A phenylalanine on one strand of the head-to-tail stopper lay at the heart of the site, beneath a helix of the starting design, a 92-residue minibinder. Every structure and binding effect described here was computed, not measured.

Target sequence: MVGPKFALLYTVTKIRPGTTVINDHGDETTTEEVTEEVAAAGWAEPSDVDKSAFTAPAHYEYALDLFADAGHIVVGDHVEVDGTRYKAIGRSNFDHGPFGWAPGLDVIKLGRSIG

Starting binder sequence: SDDDFDLDVEEVEENLPDDPTANTLVRLLRINEEALKKLRKKKKELDKAGSSKKTKKERKIVKKQIKEVIDSIRLIKKLLRLMLKRWRKENQ

Predicted complex (target, then binder):
């Protein structure tokens, strides 16, 4: 049941931020960030209708939709797109498309921090 | 080519405005059309450049990318036409 796929011409970076730990000397240190490159079909700003239909979490503005290779990005992940850091605040699966087609894309709603 | 001519995006937007799948496909279509425009501009610039090893390799990559984007556009348009056909059949 493998169907045709979209062109995934772009790459975005998923980031798990480092965590703060206390070392043997009592100092706060941050563990290393872990990054993963994720293929994407692209991204676009949401419309005013899309924005009004979605309630963003506190302190985040719904800023971008990312069309990403399915199964790599979940809500809560940090994602860098075109040099700007976002947080994934929503996800919808596109695999129940018309006529039994499963394109292997997730639509990821990306939030930018306010304040 | 012929597939590009056969799709009326305004009809999709008028008849399927609240369908999340159609909405996503239209947005992806616009993304791919812009990508194609940029890739064709880059190929035109490479075609004007002299024949070097670097230029030949880059031209080959761009040609492959153009083909992939055209194939994606055709897929999107086919899906949107099928969704419109189903919508017409189900509505008075």
């Amino acid at each position: 049941m493998v169907g045709p796929k979209f062109a995934l011409l772009y790459t975005v970076t998923k980031i798990r931020p480092g965590t703060t730990v206390i070392n043997d000397h009592g100092d706060e240190t941050t563990t290393e960030e872990v990054t993963e490159e994720v293929a994407a079909a692209g991204w676009a700003e949401p419309s005013d209708v899309d924005k009004s239909a979605f309630t963003a979490p506190a302190h985040y503005e719904y800023a971008l939709d990312l069309f990403a290779d399915a199964g790599h990005i979940v809500v809560g992940d940090h994602v860098e797109v075109d040099g700007t850091r976002y947080k994934a605040i929503g996800r919808s699966n596109f695999d129940h498309g018309p006529f039994g087609w499963a394109p292997g894309l997730d639509v990821i709603k990306l939030g930018r921090s306010i304040g | 080519s012929d597939d590009d001519f056969d799709l009326d995006v305004e009809e999709v937007e008028e008849n399927l405005p609240d369908d999340p799948t159609a909405n996503t496909l239209v947005r992806l279509l616009r993304i791919n059309e812009e990508a194609l425009k940029k890739l064709r501009k880059k190929k035109k610039e490479l075609d004007k450049a002299g024949s070097s090893k670097k230029t030949k390799k880059e031209r080959k990559i761009v040609k492959k990318q153009i083909k992939e984007v055209i194939d994606s556009i055709r897929l999107i348009k086919k899906l949107l036409r099928l969704m419109l056909k189903r919508w017409r059949k189900e509505n008075q």

That phenylalanine was F67, and the binder's helix 2 surrounded it with T24, R27, L28 and I31. R27 also formed salt bridges with the target's D50 and D65. Helix 3 ran along the target's P4, F6, A7 and L9 and reached a loop bearing P98, F99 and W101. Each variant was built on the baseline, the best design up to that point, and compared with it.

The first variant combined T24M, L28F and L82F, and predicted binding was far weaker. In the baseline, T24 lay against the target's F67 and F94, L28 against F6, F67 and L105, and L82 against F99. The variant could not be placed reliably, so its contacts were unknown. All three swaps added bulk, and crowding near F67 was a plausible cause, though no single swap could be blamed.

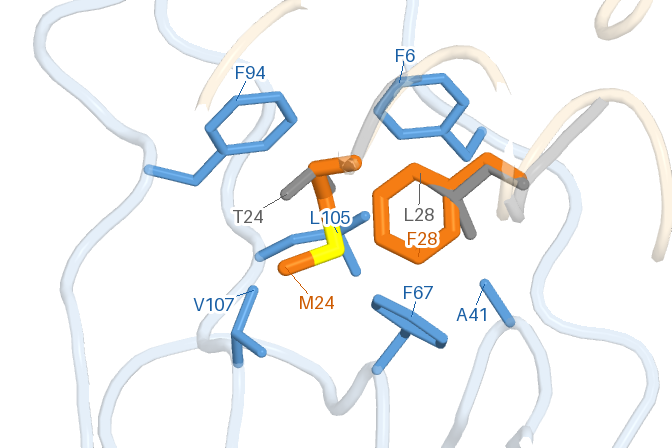
L28F and T24M near the target's F6, F67, F94 and L105, with the variant laid onto the earlier design's pose, old side chains in gray, new ones in orange and target residues in blue. Dashes in these pictures mark polar contacts in a single prediction; the description keeps to bonds found in a majority of the models.

With D18K and L79Q, predicted affinity rose. Position 18, in a binder loop, made no lasting contact as either aspartate or lysine. On helix 3, L79 had touched the target's W101, whereas Q79 touched both W101 and F99. Glutamine can lay its methylene groups against a ring while keeping its amide in water, which may have suited this spot. The binder's S72 also picked up F6, while L82 lost F99. The gain could not be divided between the swaps, and both entered the baseline.

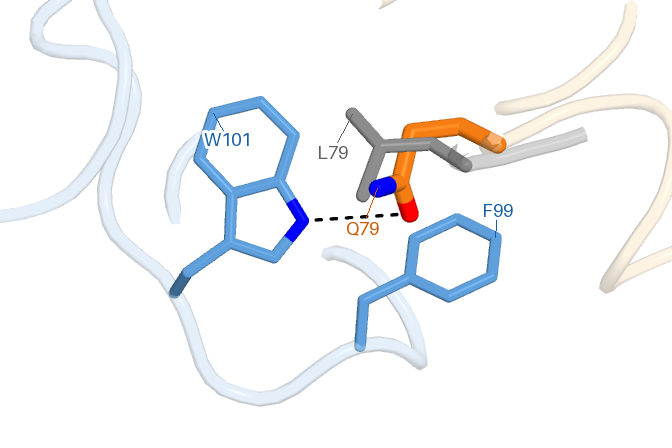
L79Q beside the target's F99 and W101.

The modelled interaction got weaker with E68V and L75F. E68 had only grazed the target's A7 and L9, and valine settled against A7. L75 had fitted among P4, F6 and W101, but phenylalanine kept only P4 and W101. Elsewhere the binder's L28 gained L105, while T21 lost F94 and P98 and V69 lost L9. Such scattered changes suggested that the binder had shifted slightly. Neither swap was kept.

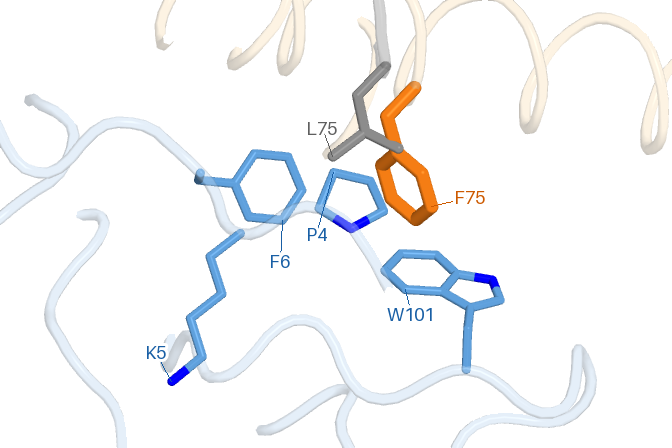
L75F among the target's P4, K5, F6 and W101.

A variant carrying N23Y and R27F was expected to be a much weaker binder. N23 had hydrogen-bonded to the target's D50. R27 had paired with D50 and D65, hydrogen-bonded to the backbone of A44 and E45, and rested on F67. No dependable model of the complex emerged. Phenylalanine has neither a charge nor a hydrogen-bond donor in its side chain, so the acidic patch probably lost its partner, although the tyrosine may also have interfered.

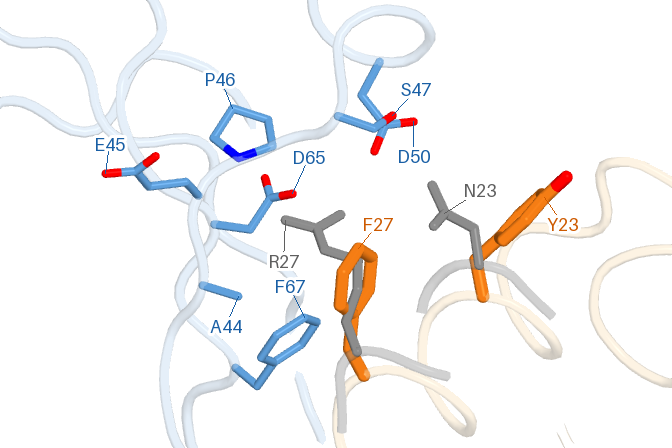
R27F and N23Y near the target's A44, E45, D50, D65 and F67.

Next came L25E, I31M and L75M, and predicted affinity fell. L25, which in this baseline touched the target's F94 and F99, held only F94 as glutamate. M31 retained G42 and F67 but gave up isoleucine's contact with W43, and M75 kept P4 and W101 but not F6. New contacts elsewhere, including a hydrogen bond from the binder's S72 to the backbone of K5, evidently did not compensate. Each swap shed an aromatic neighbor, and one put a charge beside a nonpolar surface, so any of them could have contributed.

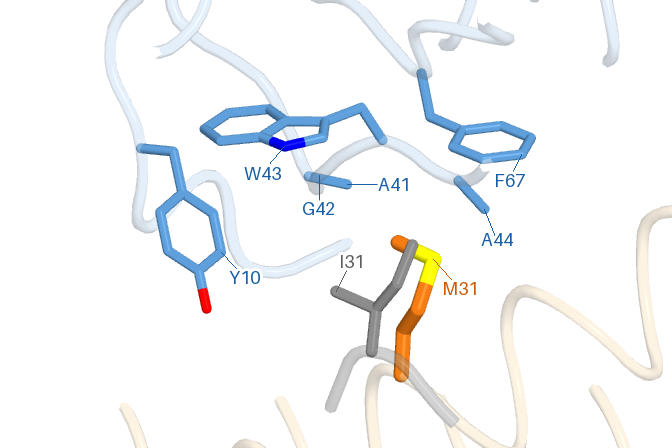
I31M beside the target's G42, W43 and F67.

T21L, R27K and L75F together left predicted binding about the same. L21 kept the target's F94 and traded P98 for F99. K27 preserved the salt bridges to D50 and D65 and lay against A44 and F67, without arginine's hydrogen bonds to the backbone. F75 left F6 and reached toward M1 and G3, still touching P4 and W101, while the binder's S72 lost its hydrogen bond to A7. Gains and losses may have cancelled, and the baseline stayed as it was.

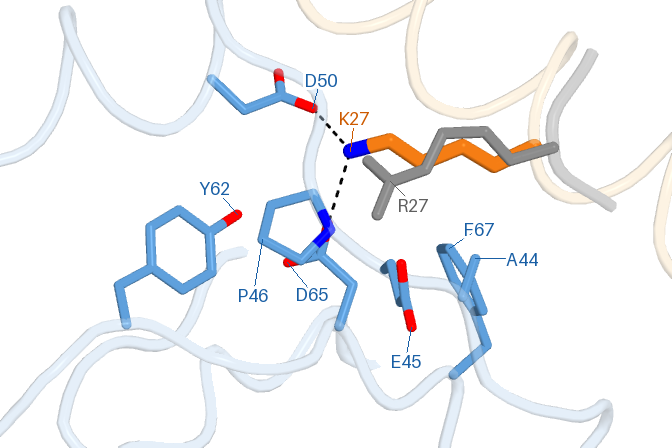
R27K with the target's A44, E45, D50, D65 and F67.

Pairing T21S with L75F made the modelled interaction weaker. T21 had rested on the target's F94 and P98, which serine, lacking threonine's methyl group, hardly reached. F75 this time kept all of leucine's partners, P4, F6 and W101, although the binder's Q79 lost F99. Thinner contact with the target's aromatic loop offered one explanation, but the phenylalanine could not be ruled out.

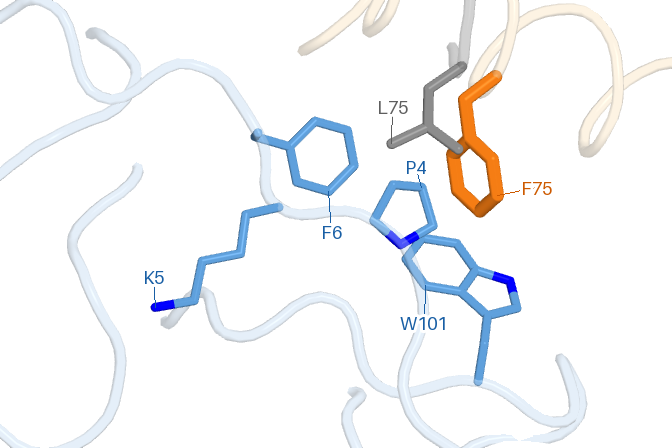
L75F next to the target's P4, F6 and W101.

The variant with E68D, S72N and I76L, all on helix 3, was expected to be a stronger binder. D68 sat against the target's A7, which glutamate had only skimmed. N72 kept serine's contact with F6 and its hydrogen bond to the backbone of A7, and also nestled against A7 itself. L76 held F6 and added W101, perhaps because leucine branches farther from the backbone than isoleucine. Elsewhere the binder's L25 gained W101, L82 regained F99 and R86 reached P98, while T21 lost P98 and Q79 lost F99. These modest changes of shape seemed to improve the fit as a group, and all three were carried forward.

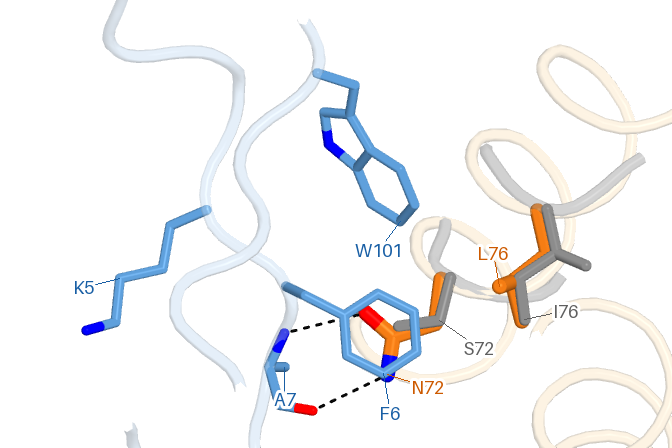
S72N and I76L beside the target's F6, A7 and W101.

Predicted affinity fell sharply with I31A and A35M. I31 had covered the target's G42, W43 and F67. Alanine lost them all, and its backbone instead hydrogen-bonded to Y10. M35 leaned on Y10, which A35 had scarcely reached, and the binder's R27 came away from F67. Glycine leaves room on a strand for a partner's side chain, and the methionine apparently could not make up for emptying that space above G42.

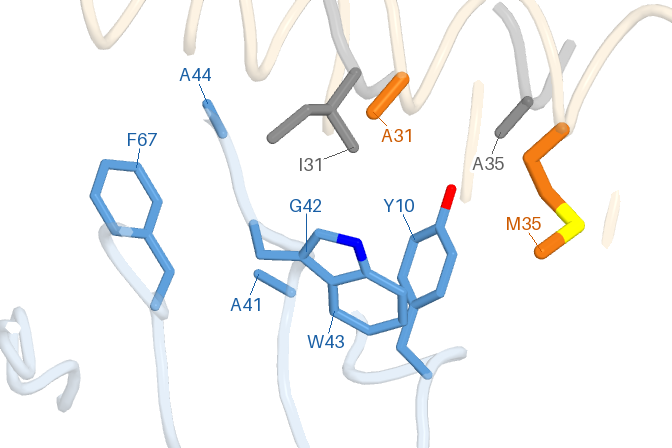
I31A and A35M near the target's Y10, G42, W43 and F67.

Two histidine swaps, L28H and L82H, gave much weaker predicted binding. L28 had rested on the target's F67, whereas H28 met F6, A41 and L105 instead. H82 all but lost leucine's contact with F99. The binder's T21 and L25 also parted from F94, and N23 lost its hydrogen bond to D50. Histidine had more neighbors at position 28, but burying a polar ring among nonpolar groups without satisfying its nitrogens is costly, which may explain part of the loss.

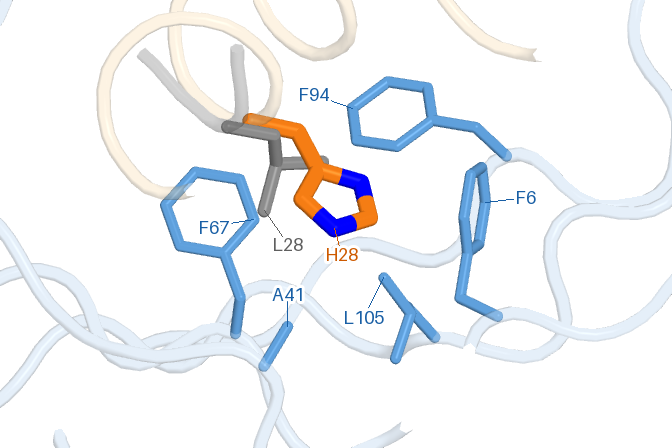
L28H among the target's F6, A41, F67 and L105.

For N72F, L82S and M83N, the modelled interaction got far weaker. N72 had fitted against the target's F6 and hydrogen-bonded to A7, while L82 and M83 both lay on F99. The variant had no trustworthy position on the target. Phenylalanine could not have supplied the side-chain hydrogen bond, and the two smaller polar residues would have offered F99 little cover, so helix 3 may have suffered in both places.

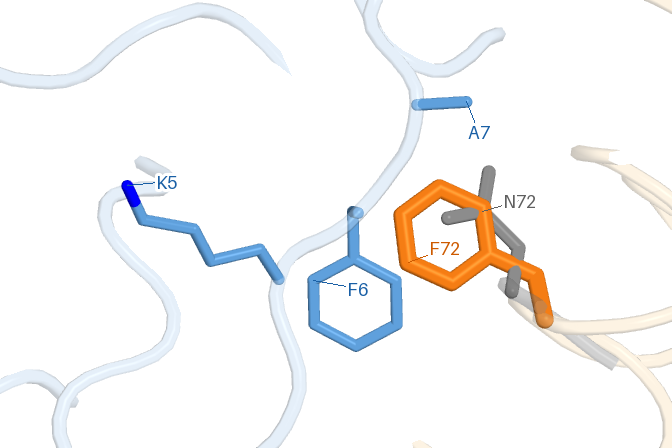
N72F near the target's K5, F6 and A7.

Predicted binding was stronger with P17S and R27K. Binder position 17, in a loop, stayed clear of the target before and after. K27 again kept the salt bridges to the target's D50 and D65 and the contact with F67, giving up arginine's hydrogen bond to the backbone of E45 and lying against A44. A positive charge here thus seemed to matter more than the backbone bond. The earlier variant with lysine had only matched its baseline, and removing a proline could have relaxed the loop, so lysine could not take sole credit. Both swaps joined the baseline.

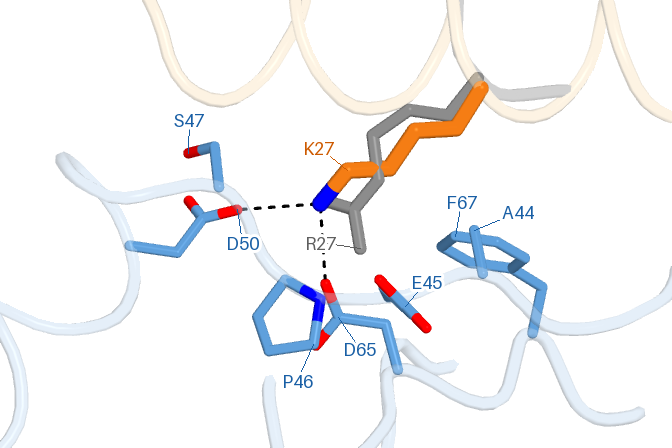
R27K beside the target's A44, D50, D65 and F67.

E33Q with L75F lowered predicted affinity greatly. Binder position 33 had no lasting contact in either form. L75 now touched the target's P4 and W101, and phenylalanine added F6, but the binder's L76 lost W101 and M83 lost F99. The larger ring may have gained its contact at the expense of others along helix 3.

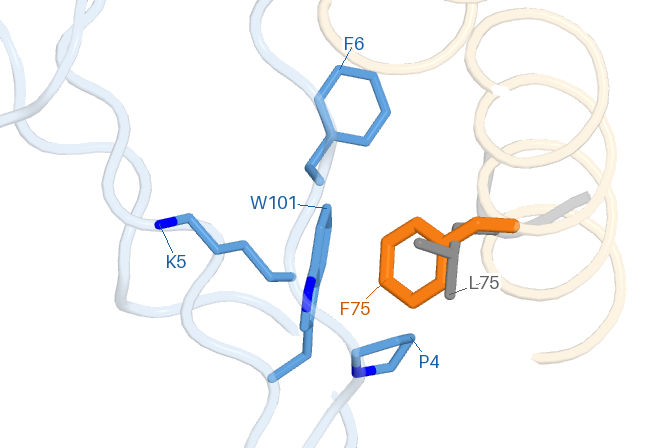
L75F with the target's P4, F6 and W101.

The P20V and N23Q variant was expected to be a weaker binder. Neither proline nor valine at position 20 engaged the target, and glutamine lost the faint contact that N23 still made with the target's D50. So small a change did little to explain the result, though both swaps lay near the start of helix 2 and might have altered its shape.

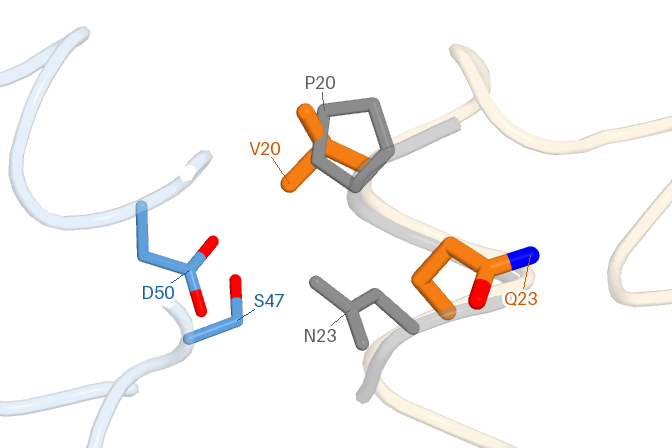
N23Q and P20V near the target's S47 and D50.

When K38I accompanied L75F, predicted binding was far weaker. Position 38 on helix 2 made no consistent contact before or after. F75 kept the target's P4 and W101 and added G3, while the binder's L76 lost W101 and R86 lost P98. Again, contacts farther along helix 3 loosened.

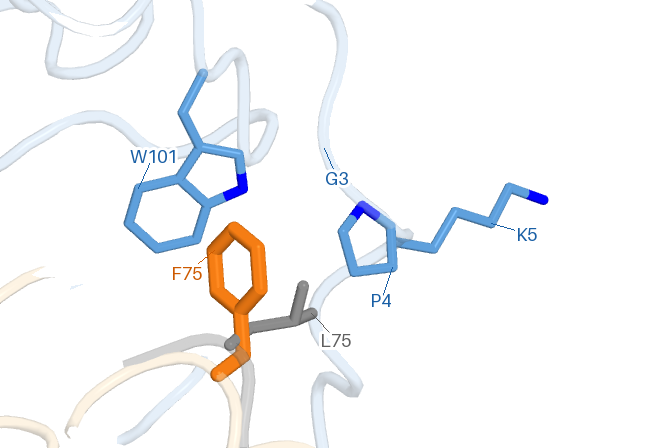
L75F beside the target's G3, P4 and W101.

E34T and L75F also weakened the modelled interaction markedly. Binder residue 34 stayed off the target, and F75 had the same partners as leucine, P4 and W101. Only the contact between the binder's R86 and the target's P98 disappeared, which hardly accounted for so large a drop.

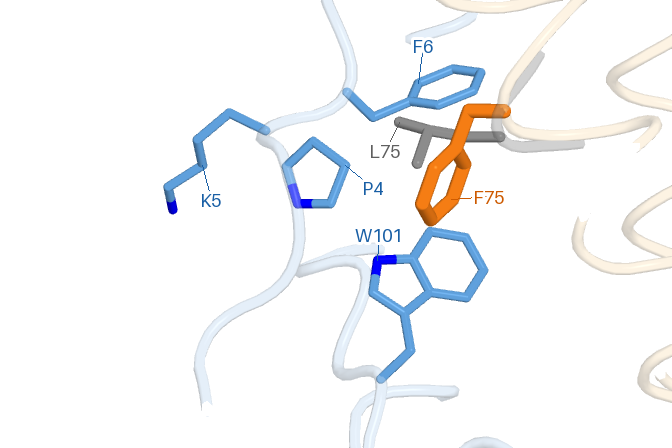
L75F near the target's P4, K5, F6 and W101.

With K42R and L75F, predicted affinity fell steeply. Neither residue at binder position 42 held a contact, and F75 again touched the target's P4 and W101. The binder's R86 lost P98 while T21 gained it, leaving the size of the loss unexplained. L75F was never tried alone, but on this baseline it gave a large drop with four different companions away from the interface, making it the likely cause.

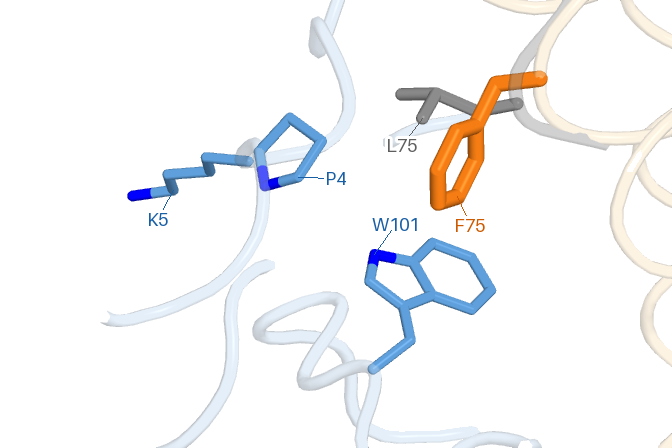
L75F alongside the target's P4, K5 and W101.

The best design overall was therefore the baseline carrying P17S, D18K, R27K, E68D, S72N, I76L and L79Q. It was expected to be a far stronger binder than the starting design, and its interface was modelled with confidence.

Final binder sequence: SDDDFDLDVEEVEENLSKDPTANTLVKLLRINEEALKKLRKKKKELDKAGSSKKTKKERKIVKKQIKDVIDNIRLLKKQLRLMLKRWRKENQ

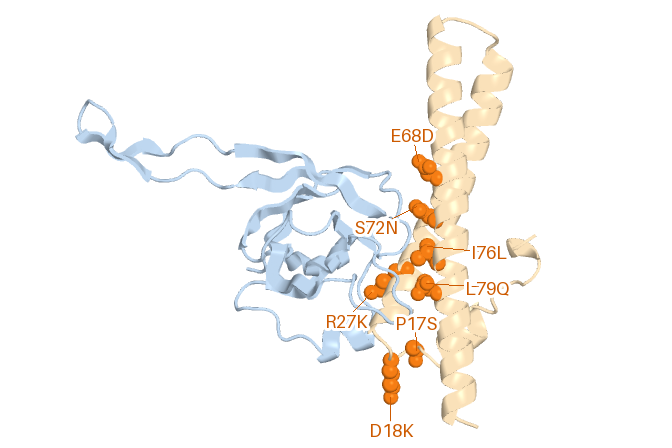
The whole final complex, with the target in pale blue, the binder in pale orange and the side chains that differ from the start as orange spheres.

On helix 2, the predictions favored compact, largely nonpolar side chains around the target's F67 and F94: threonine at 21 and 24, leucine at 25 and 28, and isoleucine at 31 to cover G42 and W43. They also favored a long, positively charged side chain at 27 facing D50 and D65, with lysine in the best design. On helix 3, they favored a small hydrogen-bond donor such as asparagine at 72 for the backbone of A7, with aspartate at 68 alongside and Q65 and V69 against the target's L9. Leucines at 75 and 76 met P4, F6 and W101, glutamine was accommodated at 79, and L82, M83 and R86 covered F99.

Because the swaps came in groups, the cautions were inferences too. The predictions argued against losing the charge at 27, shrinking 21 or 31, putting polar residues at 25, 28, 82 or 83, and adding bulk at 24, 28, 72 and especially 75. Although the site was rich in aromatic rings, no variant that brought in another was predicted to bind more strongly than its baseline.